# Side-chain choices for an antibody Fv against CysA

This site on CysA, the ATP-binding protein of a bacterial sulfate/thiosulfate importer, posed a problem of mixed chemistry. Its loops and helices set acidic and basic side chains among aromatic and aliphatic ones, so a binder had to cover nonpolar surface while accommodating both kinds of charge.

Target sequence: MKELRITGATVRFGDKTVLDNFSLALPLEGITALSAPSGSGKTTLMRVIAGLQSGESGTVDGPAPRDIAVLFQEDRLLPWRTVEEHITDVLPPKRRQEADRWLALAELTGEEKSFPSALSGGMCRRLALARTLALGRALYLLDEPFNGVDPPRIGRMLSRIREQGVPVLLASHDRQVLDLADRVIVLDGPPLRVVP

Starting Fv: VH: QVQLVQSGAEVKKPGSSVKVSCKASGGIRDLYAVHWVRQAPGQGLEWMGGIVMISGTADYNQRFKGRVTITADESTSTAYMELSSLRSEDTAVYYCARPGLLFFGGGGFEYWGQGTLVTVSS VL: DIVMTQTPLSLSVTPGQPASISCRSSQSLLDVNGISALHWYLQKPGQSPQLLIYFASNRASGVPDRFSGSGSGTDFTLKISRVEAEDVGVYYCMQARTLPLTFGQGTKLEIK

The two are predicted to dock like this:
Amino acid sequence: MKELRITGATVRFGDKTVLDNFSLALPLEGITALSAPSGSGKTTLMRVIAGLQSGESGTVDGPAPRDIAVLFQEDRLLPWRTVEEHITDVLPPKRRQEADRWLALAELTGEEKSFPSALSGGMCRRLALARTLALGRALYLLDEPFNGVDPPRIGRMLSRIREQGVPVLLASHDRQVLDLADRVIVLDGPPLRVVP
Amino acid sequence: QVQLVQSGAEVKKPGSSVKVSCKASGGIRDLYAVHWVRQAPGQGLEWMGGIVMISGTADYNQRFKGRVTITADESTSTAYMELSSLRSEDTAVYYCARPGLLFFGGGGFEYWGQGTLVTVSS
Amino acid sequence: DIVMTQTPLSLSVTPGQPASISCRSSQSLLDVNGISALHWYLQKPGQSPQLLIYFASNRASGVPDRFSGSGSGTDFTLKISRVEAEDVGVYYCMQARTLPLTFGQGTKLEIK
């Protein structure tokens, strides 16, 4: 699969149209960034790509929903789980040893036994991101993945994510993230549209 | 659409065991947790426990510790709840429920099975 | 265990009128990000529960905008701005801050 293609997608919630015959084609390689304001419809688009949001019409030609991992804006950490357990919870038993690798990617080495209450907001975001990456899917959809993360860490973490060799579609308003992406698509809405 | 389909109703004698299945189908992704909730006739909802499908890690309500075992077969997207040493008080509808994509057990249960009535009588 | 207390336990409403249901937890439901792990469900007669509101104030997919949730920490409210006949059933709040996950006792809503 070389391309993700949305064709004619329409999504409404009551009287509100969020996607209106929306079409977009993206290469399934490297890091593609979506620059979109809050409330534009970007989250609805990500849900459509992931097979979590049905539209009235349209098609998505891309990886199957089970092969897509999604990180939404909220961390949703479990307060009764350690940092390490957040990662091992998404790994099959035979791959539990990989947890150290994902924590190192997110610069959380040494925090394995900590609970989320002991973490900063930036650390919580990095943990949520590491958990999503550990799923090992064919496509990552990441909504504001570096919100609250130190700028030097953003650069290092993006480099490590790129080394995984898995396509990434992320939404961000952070200039550093947009500058480091392989391509940027500017969106606005609702209804969602591509800004030339 | 995501559907959770549970095994059928059962009538059991006190002291026996029951095993209820919950299979996910229909456009499902990131089904990391399955929870079990029961409802006795005319009563409210009671959480029994949950399992993370991929890892097989389970958590239990201590009220049921020793009697409930929750297991998963990730390859078939099926979770199981087994309740042993059944008593008449265990007569209830047993639901499986799953959080949405962002939640590994801490979020709201967006998907619910149809429920399985288990009747315990002599 | 966190105890969830709903009031009232029963509510009878004329169609078109508002309704309000309170849920109080014995401990704070806030996480480190200031988000309260409090969810609301409706169980219509003869049906499985369905999610209405998650994390105190977010409407689940397909839920009409006449439903709204508010509150933080220990005190939460579910409001229905204009009750319709299809809203009858039992409303439950649930906390997901600590194990075991716990529900309120339920609030039965009926139409006058």

All structures and changes in binding described here were predicted, not measured. Binder residues carry a VH or VL prefix, and all others belong to CysA. Numbering runs sequentially along each chain and follows no antibody scheme. Each step was compared with the template, the best design up to that point.

## 1. VL T98P

VL Thr98, in CDR-L3, only grazed Trp80. The binder bearing T98P was predicted to hold the target less well than the template, and the substitution was dropped. Proline made the same marginal contact, so the contacts did not explain the loss. Its ring may have constrained the loop unfavorably.

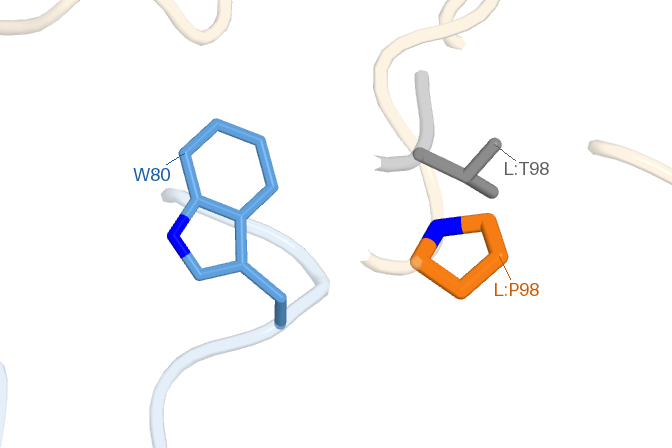
VL T98P beside Trp80, with the old side chain in gray, the new one in orange and the target in blue. Dashes in these pictures mark polar contacts in a single prediction; the discussion ignores those that don't recur across predictions.

## 2. VH S55N

VH Ser55, in CDR-H2, rested against Asp89 and hydrogen-bonded to its backbone. Computed binding strength for the S55N variant was lower than for the template, so serine stayed. Asparagine bonded to the Thr88 backbone instead and met Pro93, and the binder shifted on the target. The longer side chain probably did not fit the original arrangement.

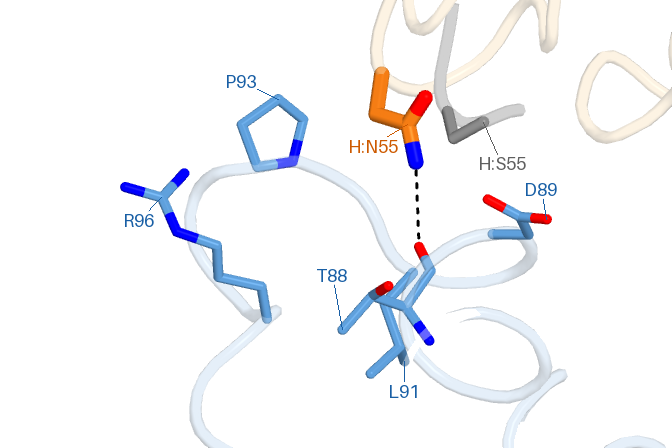
VH S55N with Thr88, Asp89, Leu91, Pro93 and Arg96.

## 3. VL T98Q

Glutamine replaced VL Thr98 at the edge of Trp80. Checked in silico, T98Q looked like a wash and was not kept. Glutamine also just brushed Trp80, while elsewhere VH Tyr32 gained contact with Val90. A longer polar side chain apparently found nothing more to grip here.

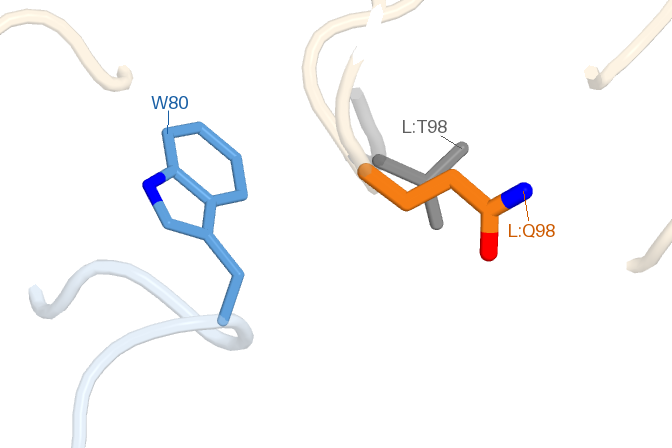
VL T98Q beside Trp80.

## 4. VH S55R

S55R put a long, positively charged side chain where VH Ser55 met Asp89. It left the Fv a far weaker binder in the prediction and was discarded. The variant could not be placed reliably on the target. Although arginine might seem a natural partner for Asp89, the serine's bond had been to the backbone, and the added bulk may have had no room.

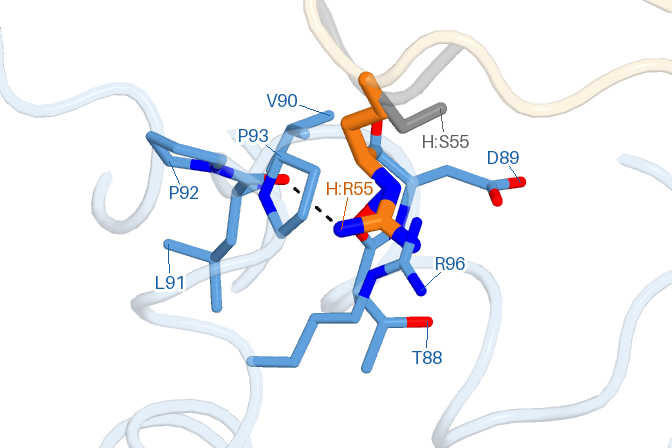
VH S55R with the stretch from Thr88 to Pro93, and Arg96.

## 5. VL F55G

VL Phe55, in CDR-L2, lay against Arg76. The F55G variant's predicted affinity stayed about level with the template, which retained phenylalanine. Glycine made no lasting contact, while VH Phe104 picked up Leu78. Either the ring contributed little or the new packing offset its removal.

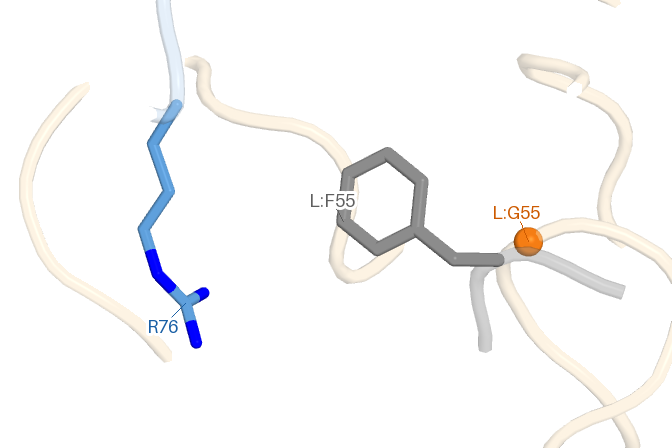
VL F55G beside Arg76.

## 6. VH R29T

VH Arg29, in CDR-H1, touched Leu52 and Pro65 and hydrogen-bonded to the Ile68 backbone. The binder bearing R29T was predicted to stick about as well as the template, and arginine remained. Threonine held none of those contacts steadily. The arginine's interactions may have barely repaid the cost of ordering and desolvating a flexible, charged side chain.

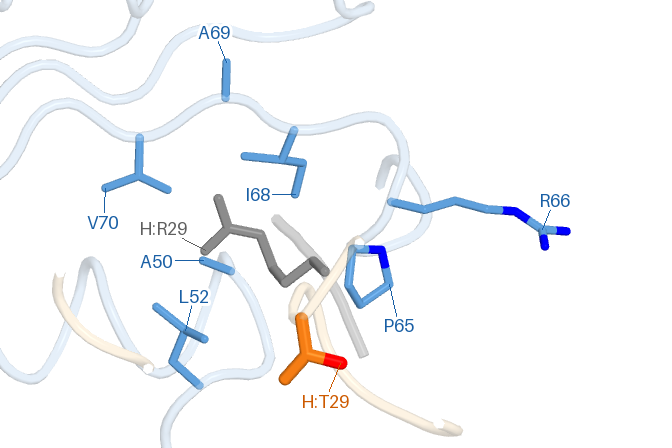
VH R29T with nearby residues including Leu52, Pro65 and Ile68.

## 7. VL N33D

VL Asn33, in CDR-L1, hydrogen-bonded to Asp75. Modelled binding strength for the N33D variant was higher than for the template, and it became the new template.

Aspartate hydrogen-bonded to the backbone of Asp75 and Arg76, and VH Arg29 gained contact with Arg66. A carboxylate is a good acceptor for backbone NH groups. Those bonds, perhaps helped by the positive charge of Arg76, seem to have outweighed repulsion from the nearby Asp75 side chain.

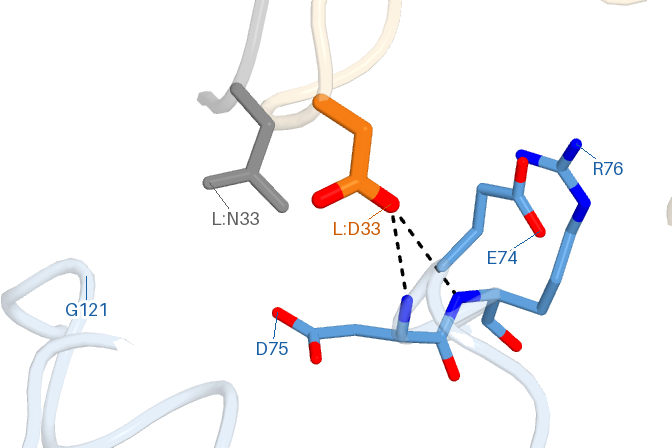
VL N33D with Glu74, Asp75, Arg76 and Gly121.

## 8. VL L99W

VL Leu99, in CDR-L3, made nonpolar contact with Trp80. Checked in silico, L99W looked like a major downgrade, and leucine was retained. No dependable binding geometry emerged. A plausible reading is that the rigid indole was too large for the space leucine filled against Trp80.

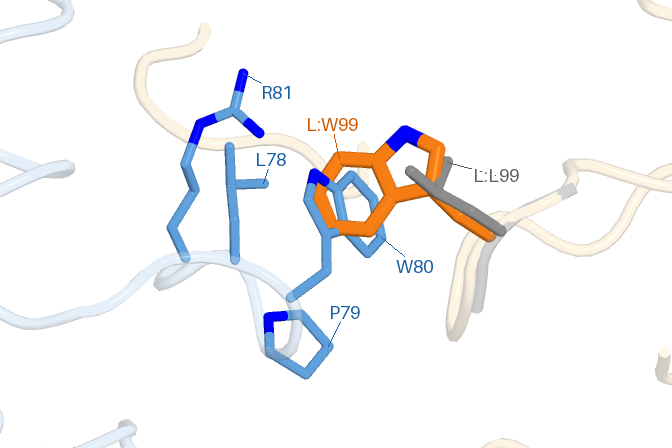
VL L99W, overlaid on the template's pose, with Leu78, Pro79, Trp80 and Arg81.

## 9. VH S55L

S55L exchanged VH Ser55, the small polar neighbor of Asp89, for a branched hydrocarbon. It left the Fv a much weaker predicted binder and was set aside. The modelled complex was too uncertain for contacts to be read. As with asparagine and arginine, size was a likely problem, and leucine also lacked a hydrogen-bonding side chain.

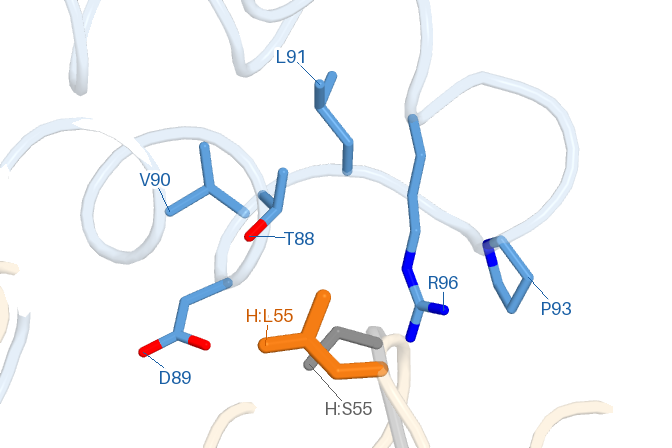
VH S55L, overlaid on the template's pose, with residues including Thr88, Asp89 and Pro93.

## 10. VL R97Y

VL Arg97, in CDR-L3, leaned on Pro79. The R97Y variant's computed affinity stayed roughly level with the template, and the substitution was not adopted. Tyrosine preserved the Pro79 contact, and VL Val32 gained Pro116 and Cys124. The position appeared to supply packing surface that either side chain could offer, with no need for a charge.

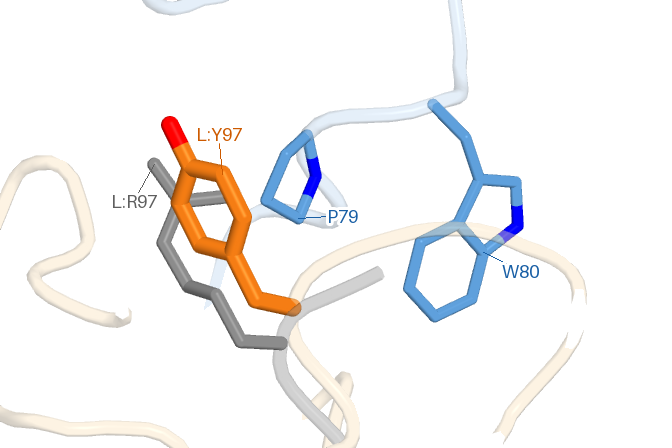
VL R97Y with Pro79 and Trp80.

## 11. VH I54W

VH Ile54, in CDR-H2, sat against Val90 and Pro92. The binder bearing I54W was predicted to hold the target far less well than the template, so isoleucine stayed. The variant had no trustworthy placement. This nonpolar patch presumably suited a compact aliphatic group better than a broad ring.

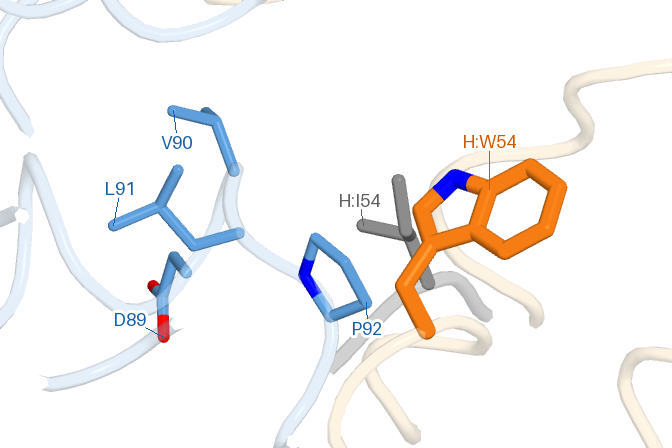
VH I54W, overlaid on the template's pose, with Asp89, Val90, Leu91 and Pro92.

## 12. VL I35D

VL Ile35, in CDR-L1, made only glancing contact with Arg76. Predicted binding strength for the I35D variant was far higher than for the template, and the substitution was carried forward alongside VL N33D.

Aspartate formed a salt bridge with Arg76, despite lying close to the like charge of Glu74. Elsewhere, VH Ile28 gained a backbone-to-backbone hydrogen bond with Arg66, and VL Val32 met Pro116. VH Arg29 lost its contact with Arg66 and bonded to the Ala50 backbone. Turning a little-used hydrophobic group into a charge partner was probably the main benefit, though the other adjustments may have contributed.

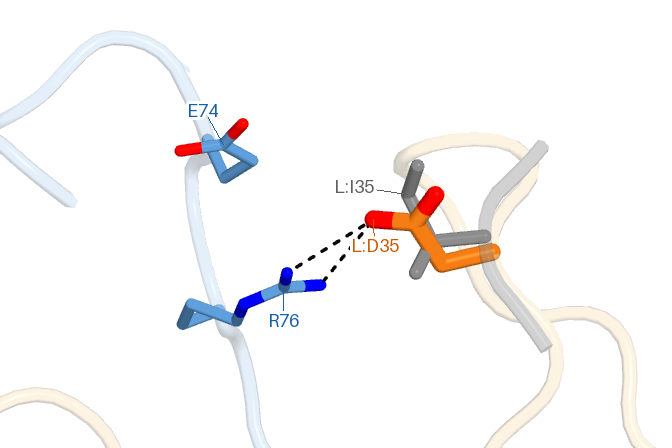
VL I35D with Glu74 and Arg76.

## 13. VH I54W

The tryptophan substitution recurred on the updated template, where VH Ile54 touched Val90, Leu91 and Pro92. I54W left the Fv a weaker binder by computation and was again dropped. Tryptophan reached the same residues, but VH Ile28 lost its contact with Pro65 and its backbone bond to Arg66. The penalty was smaller than in step 11, yet accommodating the ring seemed to come at the expense of CDR-H1.

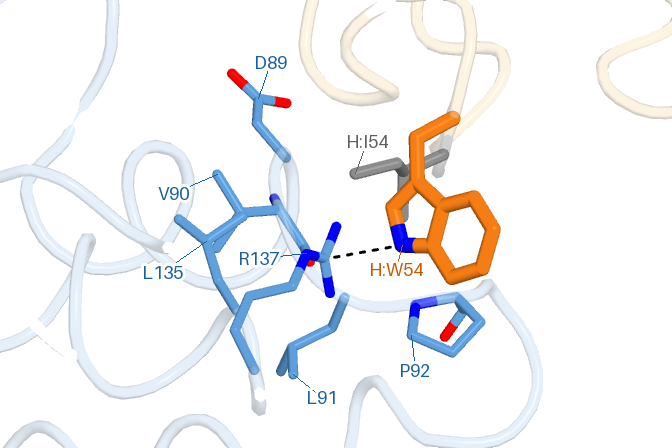
VH I54W with Asp89 to Pro92, Leu135 and Arg137.

## 14. VH S55T

In this template VH Ser55 simply rested against Asp89, and S55T added a methyl group. The variant's predicted affinity sank far below the template, and serine was kept. Threonine still touched Asp89, and its backbone hydrogen-bonded to Arg96, so the contacts did not account for so large a loss. Poor tolerance of extra bulk would fit all the substitutions tried here.

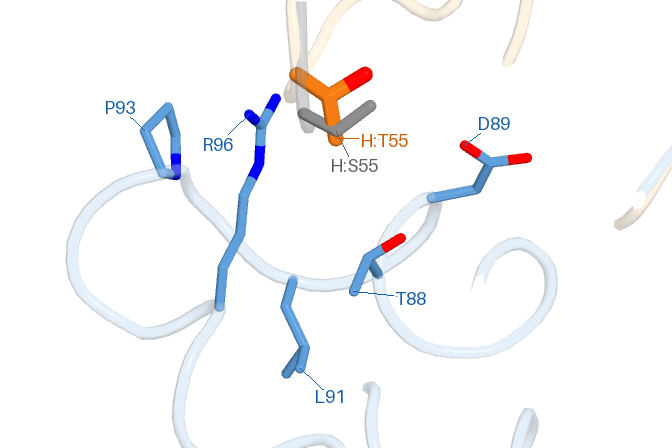
VH S55T with Thr88, Asp89, Leu91, Pro93 and Arg96.

## The best design and what the predictions favored

The best design of the series carried VL N33D and VL I35D. It was predicted to bind far better than the starting Fv, and its interface was modelled with confidence.

Final Fv: VH: QVQLVQSGAEVKKPGSSVKVSCKASGGIRDLYAVHWVRQAPGQGLEWMGGIVMISGTADYNQRFKGRVTITADESTSTAYMELSSLRSEDTAVYYCARPGLLFFGGGGFEYWGQGTLVTVSS VL: DIVMTQTPLSLSVTPGQPASISCRSSQSLLDVDGDSALHWYLQKPGQSPQLLIYFASNRASGVPDRFSGSGSGTDFTLKISRVEAEDVGVYYCMQARTLPLTFGQGTKLEIK

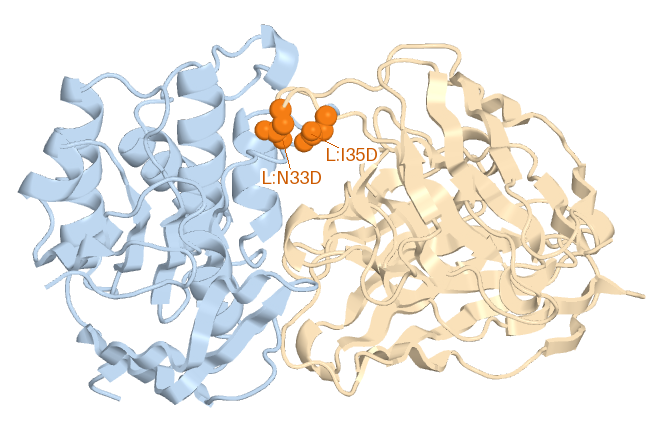
The whole final complex, with CysA in pale blue, the Fv in pale orange and the VL N33D and VL I35D side chains as orange spheres.

Above all, the predictions favored short acidic side chains in CDR-L1 around Arg76. In the final complex VL Asp31, VL Asp33 and VL Asp35 all formed salt bridges with it, and VL Asp33 also bonded to the backbone of Asp75 and Arg76. The neighboring Glu74 and Asp75 did not rule out acids there.

Elsewhere they favored a close fit: a small serine at VH 55 against Asp89, and medium aliphatic side chains at VH 54 against Val90 to Pro92 and at VL 99 against Trp80. The hydrophobic run from VH Leu101 to VH Phe104 covered Leu52, Phe72, Arg76, Val90 and Arg131, and VH Asp59 paired with Arg81, though none of these positions was varied. VH 29, VL 55 and VL 97 each tolerated the one replacement tried, as VL 98 did glutamine.

The predictions argued against enlarging VH Ser55 even by a methyl group, against tryptophan at VH 54 or VL 99, and against proline at VL 98.